User: The target is AmmeMemoRadiSam system protein A: MEPNLGPVLTALARSAVATSFGPRPPGAAELLADTPPALAEKAATFVTLEREHALRGCIGTLVALRPLGVDVVRNARLAARDPRLPPVEADEVPGLTVKVAVLTPAEPLAAQDFPALLDALRPGADGLTLKDGDGRRATFLPSVWAAQPDPERFVAALLRKGGWPRRSWAGDLRSAPWPKGLRAERYGTVEYVSAP

The starting design is a 91-residue minibinder: MTEEQLDELREIVRKLRKEFDVPKLDVDEEDADSEEEFRLYLKAATLFSSFIGGGGENEEYIASLTFEEAEELFAFLEKFLKRYKERKAKQ

Predicted complex (target, then binder):
């Protein structure tokens, strides 16, 4: 029987944090013993730690560099020491809400103008990366749709974030000039949650 | 920070991204010379990522820094990544 990956991934993340407080924490290989083979496939993940509805840390990977299980262990331990927030204390771990988001592979969007891009996007579902050949790159995870459900505003905000010229995002996006070299990719996430 | 200062930081991010292809780098704790250096790397890399990705937390982190602090973190990041690439090239 193939185990449900959600409980496996969130338990792994919690265990990675819980075991990190000693002088010689167990390595990922030790923590991954007896986990399903699916955890050996390369993936990018985000681990979010919350306590009483307040963020305690959120660290993730945008490119699938390592096996799924290894990425979760790494991101969980880093999230507990997120530089934006006070470090998680050992006695907090049982009270954490643990969230693991697994990114799906990015796929190019075959769009060469903004009407085509807007028509292809799936609001509420698509993570979107915009990039050019001149070093500009910005991404919004799918969760950003909750704060910006309007596709035109979603894309305009992303262009602004990435530093694209104002003429591309400040007005009516559907008639705006397509920036030179702009390429779009979409991706998704599957999120698993374990309450305290 | 002023919008002008933020535009300067965005330009620094763009140049670093072109030179180092940062999203594809696999930097781990062993790549730093100490725990303290790795923590500083994490601060700098998180700032870099905050300019790329959006969310209230990312904007709050940027707002928590002065222009000078952000410049120092990015200067550190550049130095760190140059050393990282040199070390990987010798393997």
């Amino acid at each position: 029987m193939e185990p449900n990956l959600g409980p496996v991934l969130t338990a792994l993340a919690r265990s990675a944090v819980a075991t990190s407080f000693g002088p010689r924490p167990p390595g990922a290989a030790e923590l991954l013993a007896d986990t399903p083979p699916a955890l050996a496939e390369k993936a990018a993940t985000f681990v979010t730690l919350e306590r009483e509805h307040a963020l305690r840390g959120c660290i993730g990977t945008l490119v699938a560099l390592r096996p799924l299980g290894v990425d979760v262990v790494r991101n969980a331990r880093l999230a507990a020491r997120d530089p934006r927030l006070p470090p998680v204390e050992a006695d907090e771990v049982p009270g954490l809400t643990v969230k693991v988001a697994v990114l799906t592979p990015a796929e190019p969007l075959a769009a060469q103008d903004f009407p085509a891009l807007l028509d292809a996007l799936r609001p509420g579902a698509d993570g979107l990366t915009l990039k050019d050949g001149d070093g500009r790159r910005a991404t919004f995870l799918p969760s950003v749709w909750a704060a910006q459900p309007d596709p035109e505003r979603f894309v305009a905000a992303l262009l602004r974030k990435g530093g694209w010229p104002r003429r591309s995002w400040a007005g009516d996006l559907r008639s705006a000039p397509w920036p030179k070299g702009l390429r779009a990719e979409r991706y998704g996430t599957v999120e698993y949650v374990s309450a305290p | 920070m002023t919008e002008e200062q933020l535009d300067e930081l965005r330009e620094i991010v763009r140049k670093l991204r072109k030179e180092f292809d940062v999203p594809k780098l696999d930097v781990d704790e062993e790549d730093a010379d100490s725990e303290e250096e790795f923590r500083l790397y994490l601060k700098a890399a998180t700032l870099f990522s905050s300019f790329i990705g959006g969310g209230g937390e990312n904007e709050e982190y940027i707002a928590s820094l002065t222009f000078e602090e952000a410049e120092e973190l990015f200067a550190f990041l550049e130095k760190f990544l140059k050393r990282y690439k040199e070390r990987k090239a010798k393997q």

How does it sit?

Advisor: All structures and binding effects here are computed, not measured. The binder's second helix lies against target Leu78, Pro83 and Arg84, and its Ile52 pairs backbone to backbone with target Thr139. The first helix meets the target loop around Asp134, while the third reaches target Arg84 and Lys161.

User: What does Y61F do?

Advisor: Predicted binding is about the same. In the third helix, phenylalanine rests against target Arg84 as tyrosine does, so the hydroxyl seems dispensable. The starting design remains the template, the best so far, on which each step builds.

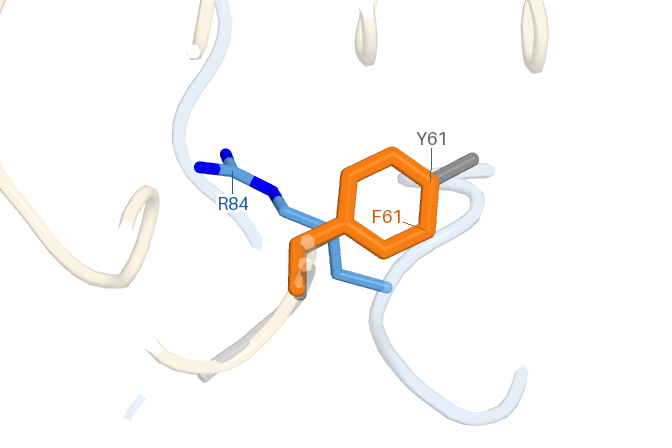
Y61F beside target Arg84, with the old side chain gray, the new one orange and target residues blue. In every panel, a dashed line is a polar contact in that particular model; the text follows the consensus of the predictions, so the two can differ.

User: And K43F with G53Q?

Advisor: The pair is strongly disfavored by the calculation. In the template, Lys43 contacts target Pro83, and the Gly53 backbone hydrogen-bonds to target Lys161. The variant cannot be placed reliably, so contacts offer no explanation, and neither replacement can be blamed alone. Both are dropped.

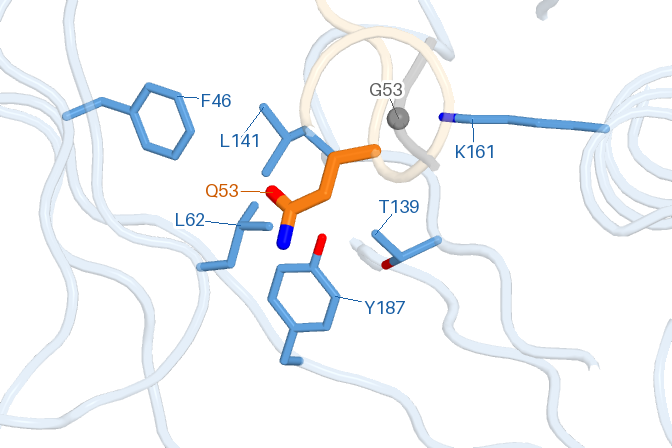
G53Q among target Phe46, Leu62, Thr139, Leu141, Lys161 and Tyr187.

User: What about K24M and V27D?

Advisor: Predicted affinity hardly moves, and the template stays. In this binder loop, Lys24 grazes target Leu65, whereas methionine finds no lasting partner. Aspartate lacks Val27's backbone hydrogen bond to target Arg74 and only brushes Arg66. A new salt bridge from binder Glu35 to target Arg81 may compensate.

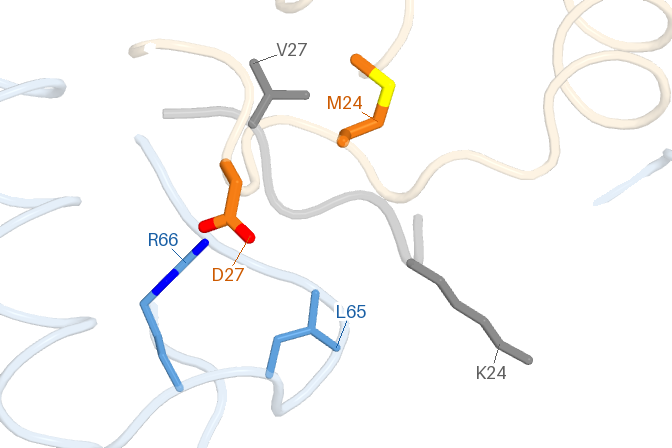
V27D and K24M with target Leu65 and Arg66.

User: How does a step combining L42H and S49Q fare?

Advisor: Predicted binding is much stronger, making this the new template. Both positions lie in the second helix. Leu42 touches target Leu78; histidine keeps that contact, adds Ile59 and Pro83, and hydrogen-bonds to the target backbone at Leu78 and Arg81. Binder Ser49 has no stable partner, but the longer glutamine hydrogen-bonds to the backbone of target Gly60. Satisfying exposed backbone groups probably helps, though each replacement's share is unknown.

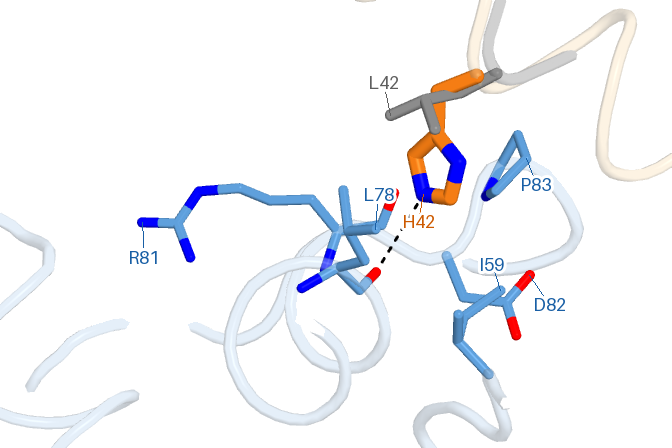
L42H with target Ile59, Leu78, Arg81, Asp82 and Pro83.

User: What happens with G53L?

Advisor: The predicted effect is positive, and leucine joins the template. Glycine, in the loop after the second helix, offers only its backbone bond to target Lys161. Leucine retains this and nestles against target Phe46, Leu62, Thr139 and Leu141, plausibly covering a largely hydrophobic patch. Elsewhere, binder Arg10 gains contacts with target Lys161 and Gly163, while binder Arg14 and Lys18 lose their salt bridges to target Asp134.

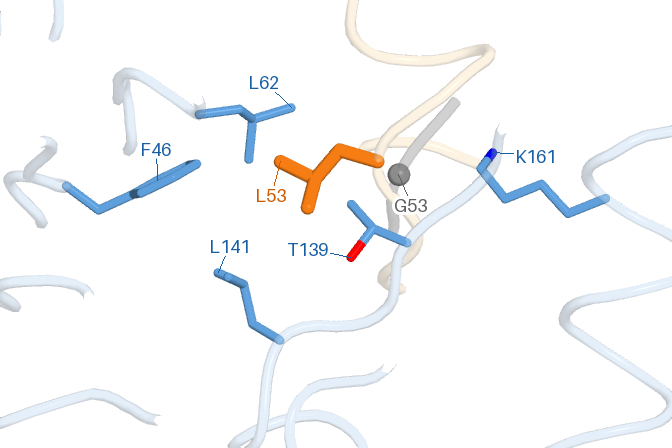
G53L with target Phe46, Leu62, Thr139, Leu141 and Lys161.

User: And L53K at the same position?

Advisor: Predicted affinity is far lower, so leucine stays. Lysine still reaches target Phe46 and Leu62, but loses Thr139 and Leu141 and brings a positive charge near target Arg84. A charge on this greasy patch, close to a like charge, is probably costly, even though the salt bridges to target Asp134 return.

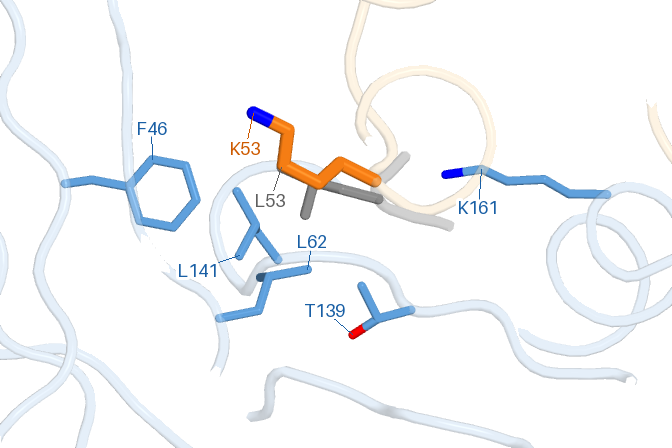
L53K with target Phe46, Leu62, Thr139, Leu141 and Lys161.

User: What does R14E do in the first helix?

Advisor: It has a large negative predicted effect and is not kept. Arginine lies along target Gly135 and Arg136 despite the latter's like charge, while glutamate holds no consistent contact. Losing that packing may matter, as may repulsion from nearby target Asp134.

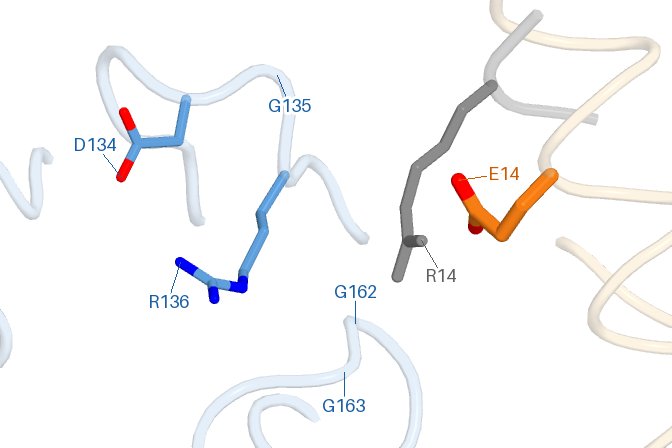
R14E with target Asp134, Gly135, Arg136, Gly162 and Gly163.

User: How about F51K?

Advisor: Predicted binding is much weaker, leaving the template as it is. Binder Phe51, in the second helix, only skims target Arg137 and Lys161, and lysine is similarly peripheral, so direct contacts explain little. However, the binder shifts, and its Glu3 and Arg10 lose target contacts. The ring may support the binder's own shape.

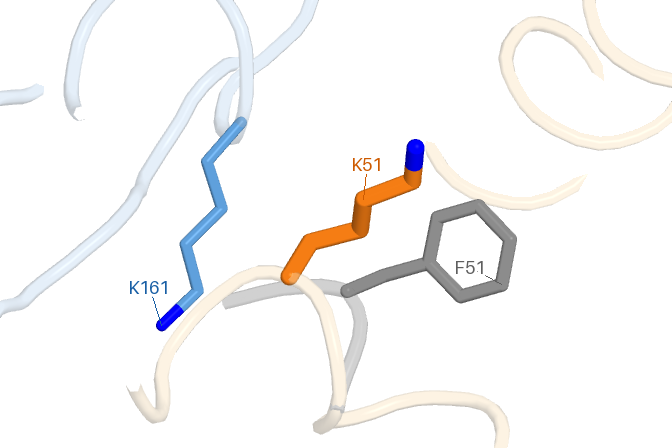
F51K beside target Lys161.

User: What comes of E3Q?

Advisor: The calculation is indifferent, so the template keeps Glu3. This first-helix residue forms a salt bridge with target Arg160, whereas glutamine has no regular partner. An ion pair so near the chain's end is probably exposed and worth little.

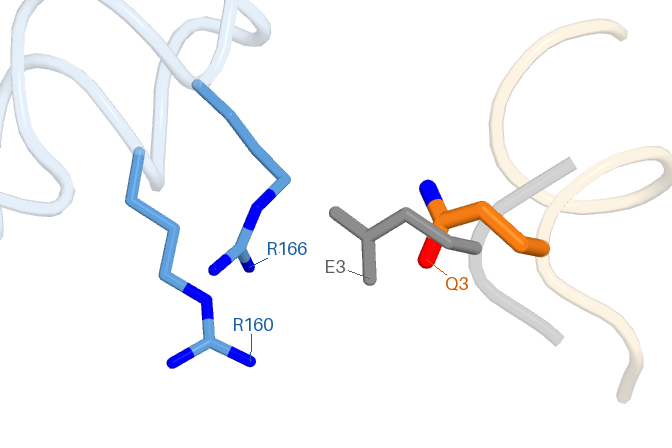
E3Q with target Arg160 and Arg166.

User: And E59W?

Advisor: This replacement is disfavored by the calculation and set aside. Binder Glu59, in the third helix, pairs with the charge of target Lys161; tryptophan settles against nothing on the target. That salt bridge may be useful, although first-helix contacts also rearrange.

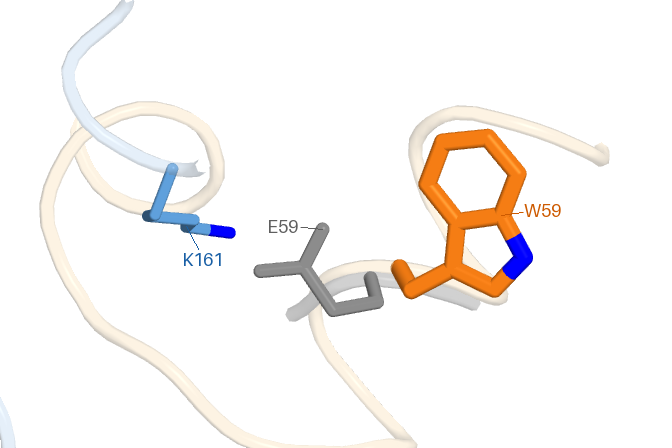
E59W beside target Lys161.

User: What is the effect of R17N?

Advisor: Predicted affinity is higher, and this becomes the template. In the first helix, arginine hydrogen-bonds to the backbone of target Gly135 but presses against the similarly charged Arg137. Asparagine keeps the bond and fits against Gly135, so relief of repulsion is a likely reason. Binder Arg14 and Lys18 also regain salt bridges to target Asp134, and binder Pro23 meets target Arg137, though binder Arg10 loses its contacts.

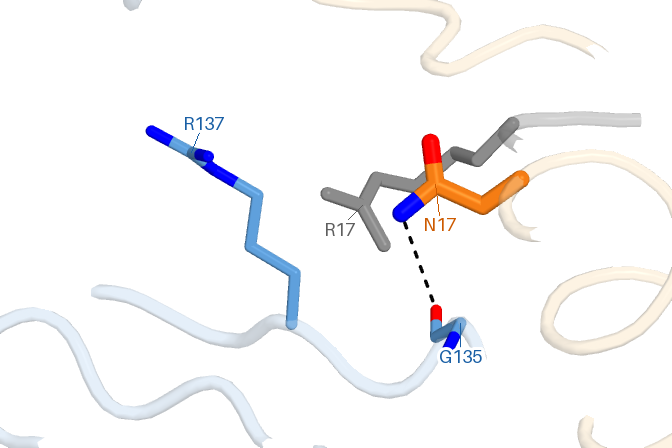
R17N with target Gly135 and Arg137.

User: What about R14I together with K18Y?

Advisor: The predicted effect is neutral, and neither is carried forward. The salt bridges to target Asp134 vanish, but isoleucine still lies against target Gly135 and Arg136, and tyrosine against Asp134. Considered alongside R14E, this suggests that covering the loop matters more than positive charge, although restored contacts from binder Arg10 could mask a loss.

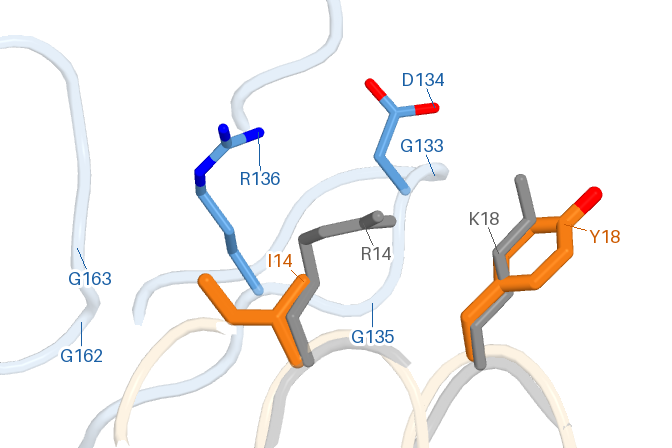
R14I and K18Y with target Gly133, Asp134, Gly135 and Arg136.

User: And a step with E3A and E57L?

Advisor: Predicted binding is essentially unchanged, so the template holds. Alanine gives up the salt bridge to target Arg160, as glutamine does. In the third helix, Glu57 touches target Leu55, and leucine extends that contact to Arg84 and Leu85, with no net benefit for the pair.

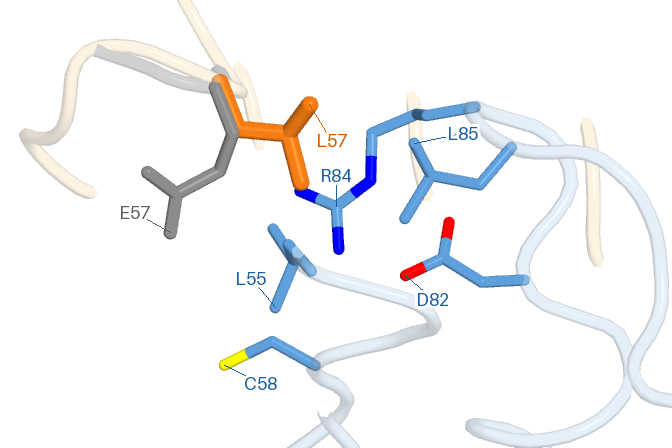
E57L with target Leu55, Cys58, Asp82, Arg84 and Leu85.

User: What does K24T do?

Advisor: It is neither favored nor disfavored by the calculation, and lysine stays. Either residue in this binder loop leans on target Val63, so that contact apparently needs neither length nor charge.

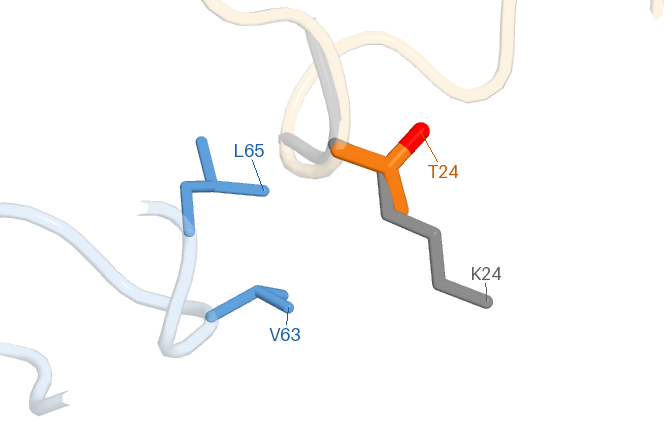
K24T with target Val63 and Leu65.

User: And P23T next door?

Advisor: Predicted affinity stays level, and the template keeps proline. Threonine sits against target Arg137 just as proline does, suggesting that the rigid ring is not essential.

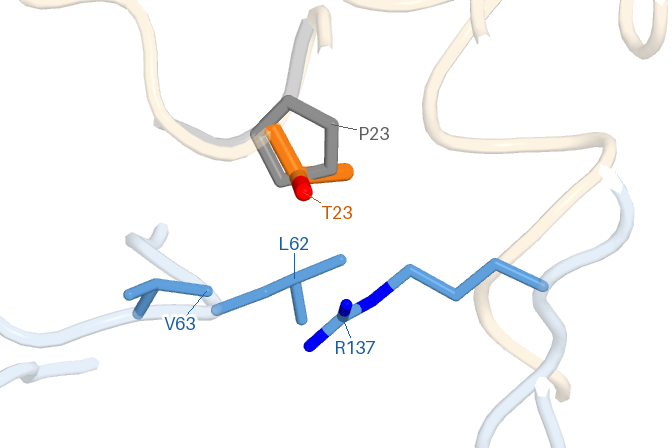
P23T with target Leu62, Val63 and Arg137.

User: Which design is best overall?

Advisor: The template carrying R17N, L42H, S49Q and G53L. Its predicted binding is far stronger than the starting design's, and its interface is modelled with confidence.

Its sequence is: MTEEQLDELREIVRKLNKEFDVPKLDVDEEDADSEEEFRLYHKAATLFQSFILGGGENEEYIASLTFEEAEELFAFLEKFLKRYKERKAKQ

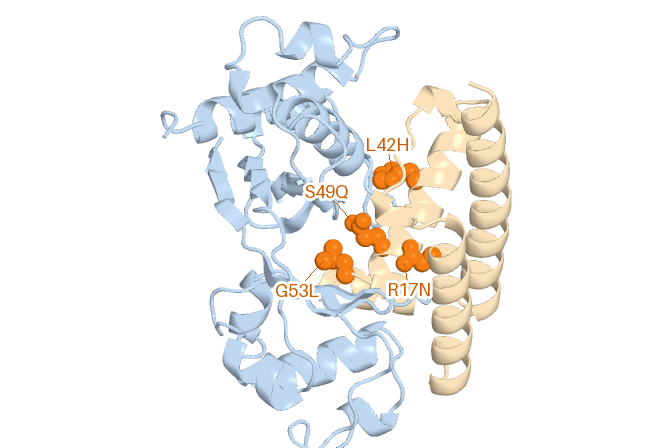
The whole final complex, with the target pale blue, the binder pale orange and side chains that differ from the start as orange spheres.

User: So what does this target want from a binder?

Advisor: The predictions favor an interface carried by the binder's second helix and the following loop. Histidine at 42 and glutamine at 49, assessed only together, supply hydrogen bonds to the target backbone, while leucine at 53 covers the hydrophobic patch around target Phe46. In the first helix, they favor neutral asparagine at 17 and a side chain at 14 that lies along target Gly135 and Arg136. They also favor keeping binder Phe51 and Glu59, whereas binder positions 3, 23, 24 and 61 tolerate the replacements tried.

On the binder, they disfavor lysine at 51 or 53, glutamate at 14, tryptophan at 59, and Phe43 combined with Gln53. This target surface is rich in arginine, so positive charges appear to need careful placement.